Fitting a minibinder to a streptococcal exotoxin domain

The surface this binder covers is made largely of loops, with a stretch of helix alongside, and it mixes aromatic rings with charged side chains and exposed backbone. It belongs to an exotoxin beta-grasp domain-containing protein from Streptococcus pyogenes. All the structures and binding outcomes here come from computer prediction, and none is a measurement.

Target sequence: MWHIYIYGGVTNSESNKYYYSLKGNLFIKDEAQTLTLHDIAISTKTVTLQELDYKIRKFLNEKYHIYEFKGKYNFGKVEFSTKDSKSYVFNLFDVELGRTDYDHIFRKYRNNDTIKMEDFSHFDVYLDY

Starting binder, 63 residues: MSFDVDLDEIEDPDEIAEILITAVEQGREKEAKKILEEVENSPKFKVDPLLLMALVKQYARRQ

This is the structural model for those sequences.
């Protein structure tokens, strides 16, 4: 019997037991605003950056429709910052694939670095046309 | 060309990205959206559909 394989920061719904409010900034074409993501369900207290990236992108897509085919947003990134001032950057629209065959898109996000949720400080989201 | 995709025959989910890129390059937006919906509902793989959407959007912009 084979398992269901999980890729790309997605989690099983029954694993999402920890709820957090994530604070950050949203920059749309240089116009800054604060943004709080309420009730973000996280699978563990020591979370992969890939899970954080996925869940923030899920919120952005639900609220701002960033991945709509004919939508206006075509450039962007998310930066995660920890309380000790480390940062991690993920592109929202340029998937880091080789120039061929898109090999390993899900596998390269499978074993991401982790942080403790207690060390999370804020995020910065940048969106552009 | 027909884009009837059988997800049960795919062993490597990275193949889904190649199929989507091909559909976008041929201007077949409706087929690409259908494939994304089928992936999202797949009982076999739980993959990040937003990465696939980002990829599709990246290539649609290039066309």
């Amino acid at each position: 019997m084979w398992h269901i394989y999980i890729y790309g920061g997605v989690t099983n719904s029954e694993s999402n037991k920890y709820y957090y409010s994530l604070k950050g900034n949203l920059f749309i074409k240089d116009e800054a605003q604060t943004l709080t993501l309420h009730d973000i369900a996280i699978s563990t207290k020591t979370v992969t950056l890939q899970e954080l990236d996925y869940k923030i992108r899920k919120f952005l897509n639900e609220k701002y429709h960033i991945y709509e085919f004919k939508g206006k947003y075509n450039f962007g990134k998310v930066e995660f910052s920890t309380k000790d001032s480390k940062s991690y950057v993920f592109n929202l629209f340029d998937v880091e694939l080789g120039r061929t065959d898109y090999d390993h898109i899900f596998r390269k996000y499978r074993n991401n670095d982790t942080i403790k949720m207690e060390d999370f400080s804020h995020f910065d989201v940048y969106l552009d046309y | 060309m027909s884009f009837d995709v059988d997800l049960d025959e795919i062993e490597d989910p990275d193949e889904i990205a190649e199929i989507l890129i091909t559909a976008v390059e041929q201007g077949r937006e409706k087929e690409a959206k259908k494939i994304l919906e089928e992936v999202e509902n797949s009982p076999k793989f739980k993959v990040d559909p937003l990465l696939l959407m980002a990829l599709v959007k990246q290539y649609a912009r290039r066309q």

The binder has three helices. Helix 1 meets target H104 to F106, helix 2 touches target F69, and helix 3 runs from the target helix carrying Y54 and R57 toward the loop carrying F93 and V95. Each variant is built on the current lead, initially the starting binder, and compared with it. Swaps always refer to binder residues.

1. Q: What do V47G and D48F do in the loop before helix 3?

A: Predicted affinity is higher, and this variant becomes the current lead. Binder D48 gives up a salt bridge to target R57 and a backbone hydrogen bond to target Y7. The new F48 settles against target Y7 and F106, the rings V47 used to cover, while G47 makes little contact. An aromatic partner plausibly suits those rings, though neither swap is tested alone.

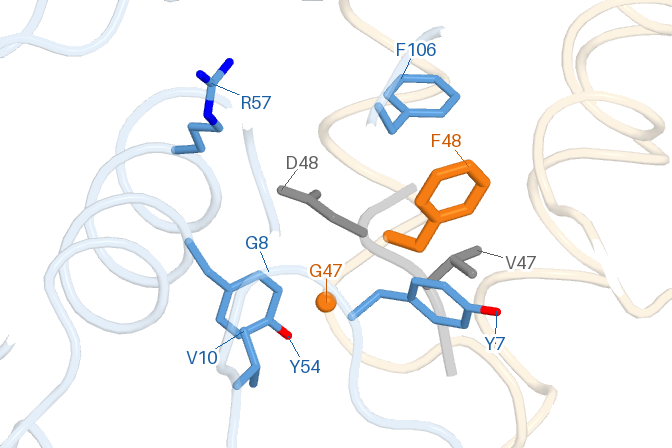
V47G and D48F near target Y7, R57 and F106, with old side chains in gray, new ones in orange and target residues in blue. These views use one predicted model apiece and draw its polar contacts as dashes; the text goes by what most predictions agree on, which may be fewer bonds.

2. Q: How does L36E fare in helix 2?

A: It is predicted to destabilize the complex severely, and is dropped. Binder L36 rests against target F69, whereas the glutamate variant has no reliable bound position. A charge is probably a poor neighbor for that nonpolar ring.

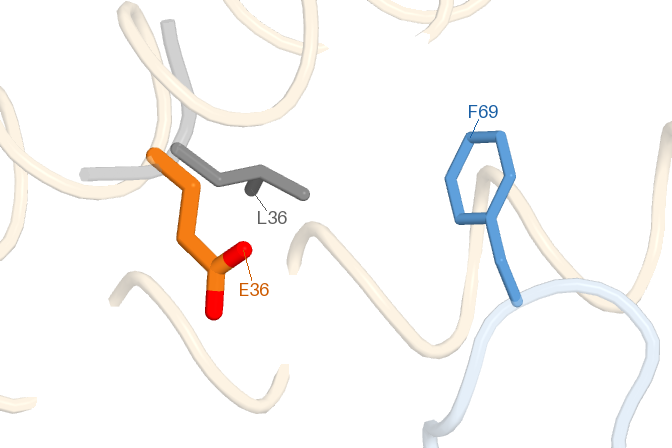
L36E beside target F69.

3. Q: What happens with K46M, in the loop before helix 3?

A: Predicted affinity is about the same, so K46 stays. The lysine hydrogen-bonds to target S13. Methionine instead touches target N12 and makes a backbone hydrogen bond with target Y5, which may be an even trade.

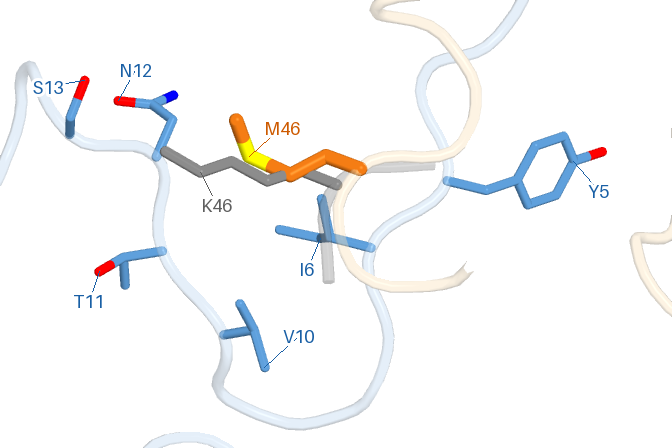
K46M near target Y5, N12 and S13.

4. Q: What is the effect of D14T, early in helix 1?

A: Predicted affinity is much lower, and the swap is discarded. Binder D14 sits against target H104 and I105 and hydrogen-bonds to the I105 backbone. Threonine touches target Y102 instead, and the binder shifts, bringing its D12 near the like-charged target D103. The aspartate seems to hold this end in place.

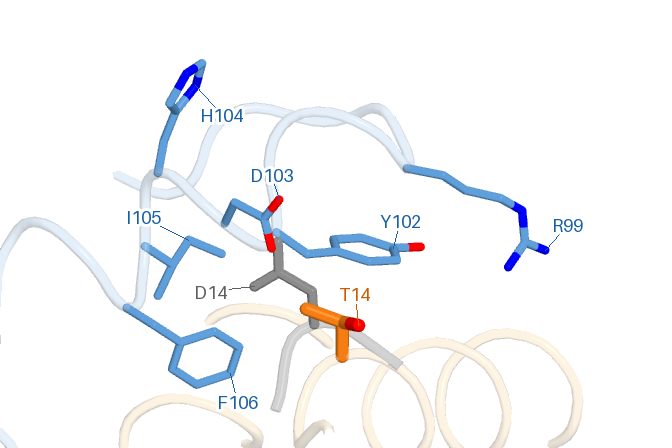
D14T with target Y102, D103, H104 and I105.

5. Q: How about L55M, in the middle of helix 3?

A: The complex is predicted to be far less stable, so L55 remains. The leucine nestles against target V95, E96 and I105, but with methionine the binding arrangement becomes uncertain. Both are hydrophobic, which suggests that leucine's branched shape matters here.

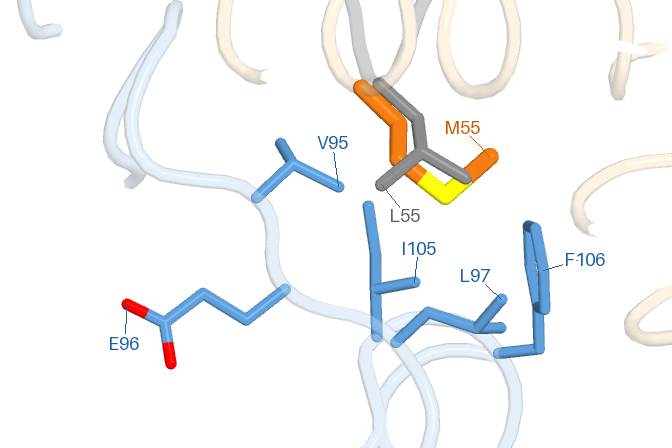
L55M near target V95, E96 and I105.

6. Q: What does Y59L do, further along helix 3?

A: It sharply lowers predicted affinity and is not kept. Binder Y59 hydrogen-bonds to target E96, while leucine finds no lasting partner. Binder L55 also loses touch with target E96, and binder L36 with target F69. The disturbance spreads, so the missing hydrogen bond may not be the explanation.

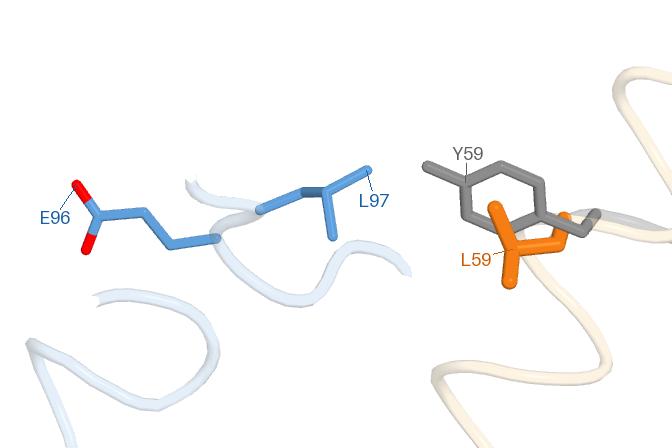
Y59L near target E96 and L97.

7. Q: What comes of D14P in helix 1?

A: This swap is predicted to destabilize the complex greatly, and the current lead stands. Like threonine, proline ends up against target Y102, without aspartate's contacts to target H104 and I105. Its side chain cannot hydrogen-bond, consistent with a need for that link to the target backbone.

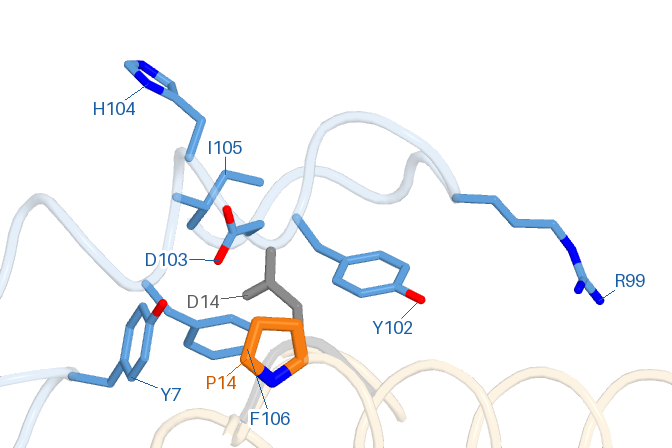
D14P with target Y102, H104 and I105.

8. Q: How does L50F play out at the start of helix 3?

A: It is predicted to stabilize the complex and joins the current lead. Phenylalanine touches the same target residues as leucine: Y54, R57, K58, N61 and Y67. Its broader face probably fills the space among the tyrosines and the long arginine and lysine chains more fully. Binder A54 and Q58 also gain contact with target F93.

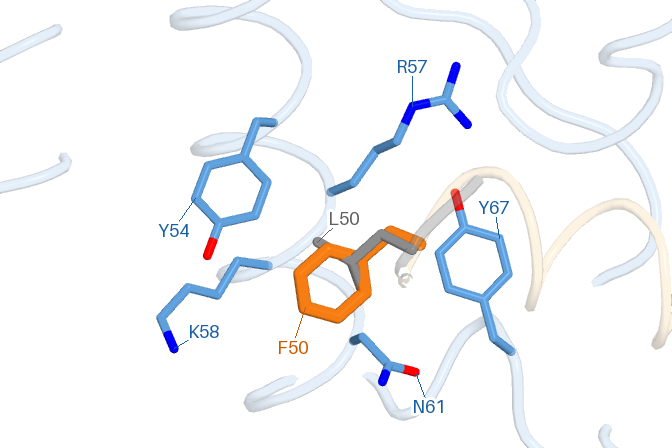
L50F among target Y54, R57, K58, N61 and Y67.

9. Q: What follows from pairing E29I in helix 2 with L52V in helix 3?

A: Predicted affinity falls steeply, and both are left behind. Binder position 29 still touches target F69, and position 52 still touches target F106. Elsewhere, binder L36, L51 and L55 lose contact with target F69, R57 and E96, respectively. The helices may sit differently, but the loss cannot be assigned to either swap.

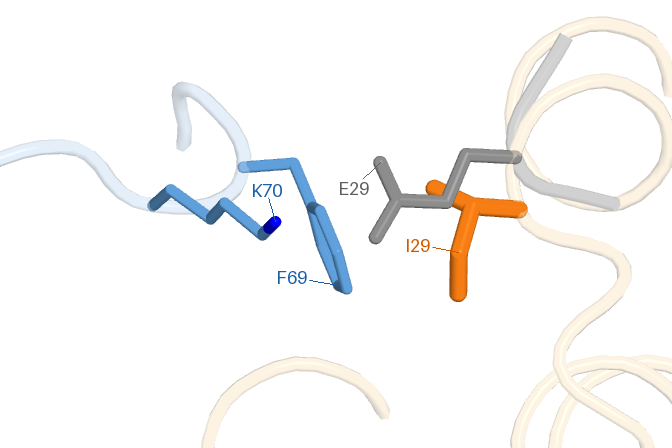
E29I near target F69 and K70.

10. Q: What does D14E do in helix 1?

A: Predicted affinity is lower, so D14 is retained. Glutamate keeps the charge but is one carbon longer. It lies against target F106, missing the hydrogen bond to the target I105 backbone, and binder A17 loses its own F106 contact. Reach appears to matter, since charge alone does not suffice.

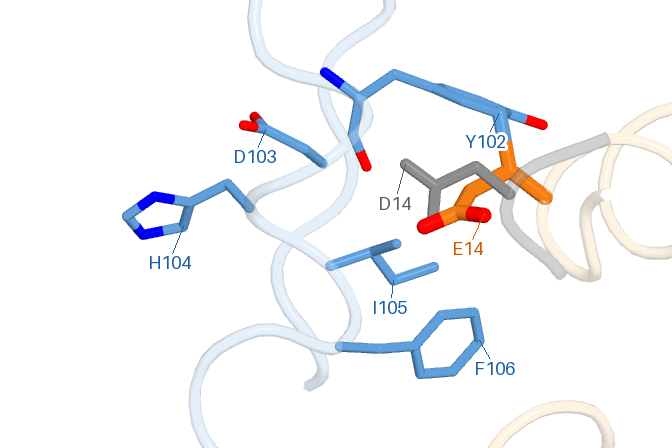
D14E with target H104, I105 and F106.

11. Q: How does the complex respond to E18R in helix 1?

A: Its predicted stability is essentially unchanged, and the swap is not adopted. Neither side chain makes a persistent contact with the target, which probably explains why reversing the charge matters so little.

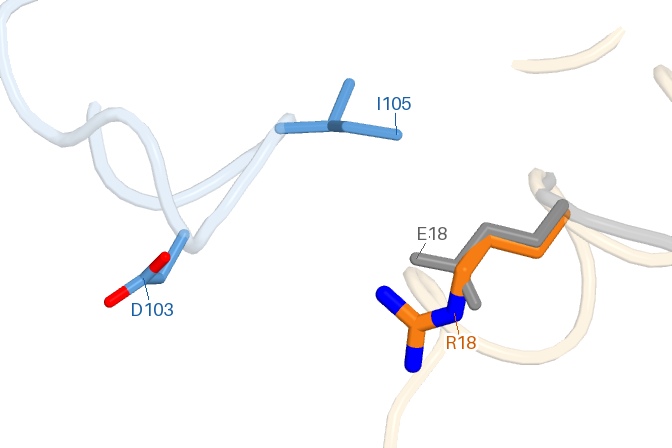
E18R near target D103 and I105.

12. Q: And E18R together with Q58M in helix 3?

A: Predicted affinity stays level, as the current lead stays in place. Binder R18 again has no stable partner, and M58 leans on target F93 just as glutamine does. The more hydrophobic side chain brings no evident benefit.

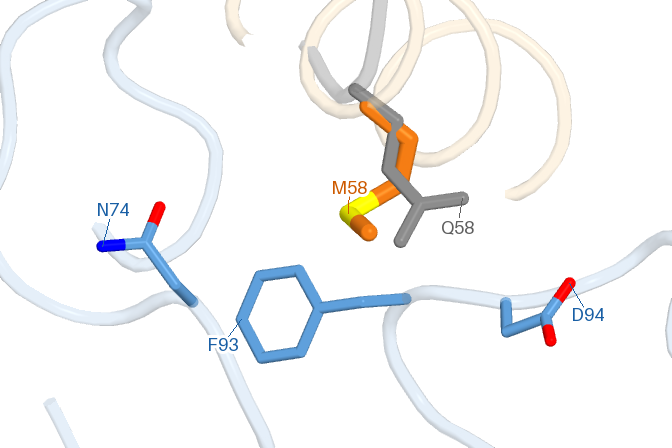
Q58M near target N74, F93 and D94.

13. Q: What about K33R in helix 2?

A: It has little effect on predicted affinity, and K33 remains. Lysine and arginine both lie against target F69. Each is long and positively charged, and either seems able to flank the ring.

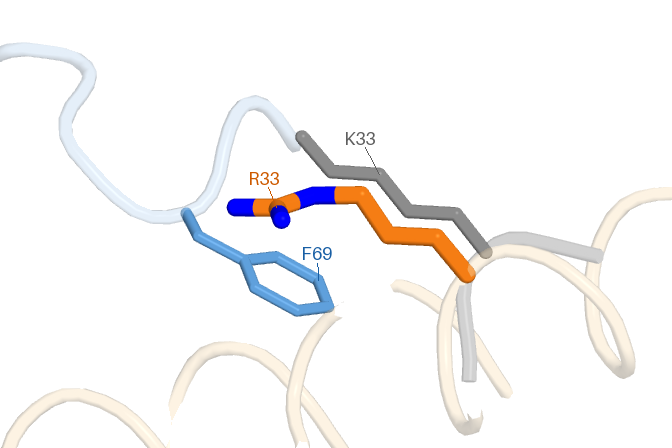
K33R beside target F69.

14. Q: What do Y59V and R61K do at the end of helix 3?

A: Predicted affinity hardly moves, and neither is carried forward. Binder R61 hydrogen-bonds to target N74, which lysine only grazes. In this lead, binder Y59 only brushes target E96, and valine has no steady partner. That looser starting contact might be why losing tyrosine is tolerated here but costly in Y59L, although the replacement and accompanying swap also differ.

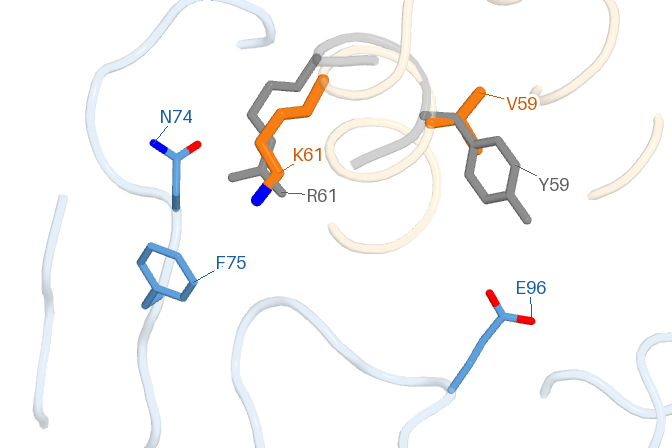
Y59V and R61K near target N74, F75 and E96.

15. Q: What is the result of A60Y, near the end of helix 3?

A: Predicted affinity is higher, making this the current lead. Alanine scarcely reaches target F69, whereas tyrosine lies against both F69 and target K70. The ring likely adds useful packing against an aromatic neighbor and the lysine's carbon chain. Binder P13 also picks up target Y5.

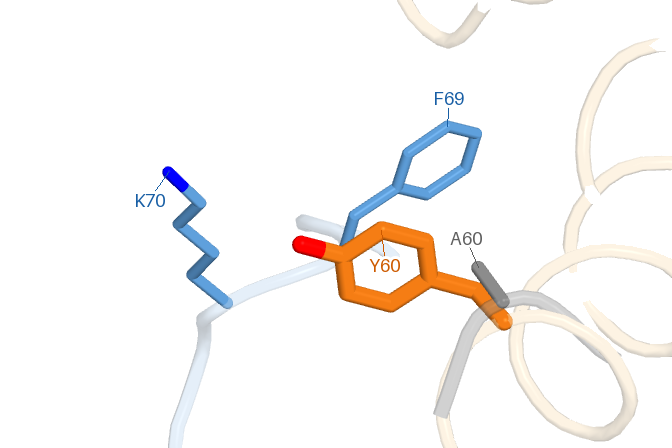
A60Y beside target F69 and K70.

16. Q: What does Q58M do on its own in helix 3?

A: Predicted stability is much the same, so Q58 stays. Glutamine rests on target F93 and D94, which methionine touches only lightly. Binder K57 gains a hydrogen bond to the target G71 backbone, perhaps offsetting the looser fit.

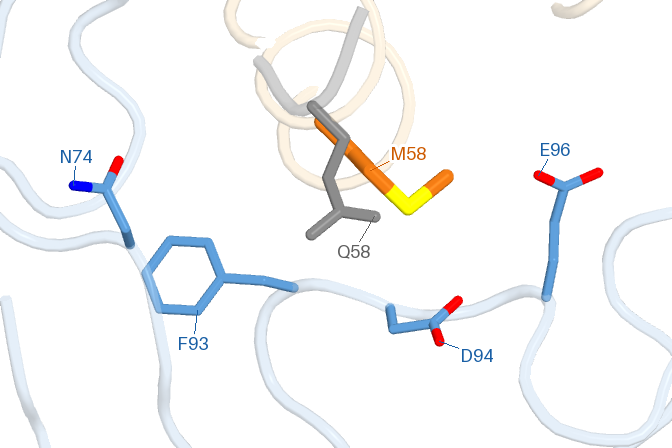
Q58M near target F93, D94 and E96.

17. Q: How do D14A and I21V fare together in helix 1?

A: They are predicted to destabilize the complex and are set aside. Alanine touches target F106 but cannot make aspartate's hydrogen bonds to target H104 and the I105 backbone. Binder V21 meets target Y102, where isoleucine had no regular contact, and so do binder A17, E18 and L55. The loss fits the other swaps at position 14, though I21V may contribute.

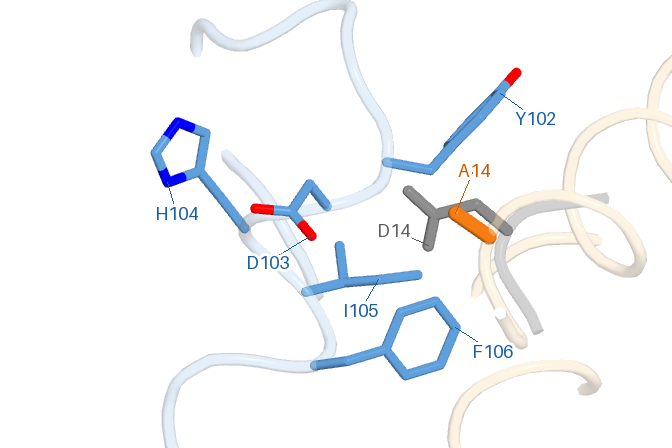
D14A with target Y102, H104, I105 and F106.

The best design overall carries V47G, D48F, L50F and A60Y. Its predicted affinity is much higher than the starting binder's, and its interface is modelled with confidence.

Final binder: MSFDVDLDEIEDPDEIAEILITAVEQGREKEAKKILEEVENSPKFKGFPFLLMALVKQYYRRQ

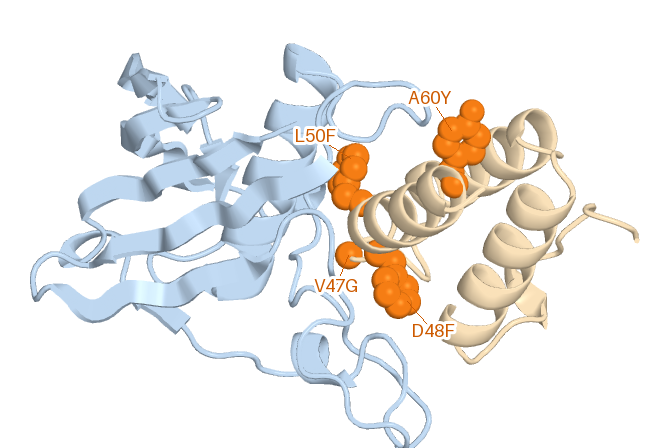
The whole final complex, with the target in pale blue, the binder in pale orange and side chains that differ from the start as orange spheres.

So what does this target want? The predictions favor aromatic side chains at three binder positions: F48 against target Y7 and F106 (tested only alongside G47), F50 between target Y54 and Y67, and Y60 against target F69 and K70. They also favor leucine at binder 36, beside target F69, and at binder 55, beside target V95 and I105.

Among polar contacts, the clearest preference is for aspartate at binder 14, hydrogen-bonded to target H104 and the I105 backbone. Binder K57 bonds to the backbone of target I66, E68 and Y73, but is never swapped, so its importance is untested. Binder positions 18, 33, 46 and 58 tolerate the alternatives tried, without gain.

The predictions argue against replacing binder D14, even with glutamate, and against a negative charge at 36, methionine at 55, leucine at 59, or E29I combined with L52V.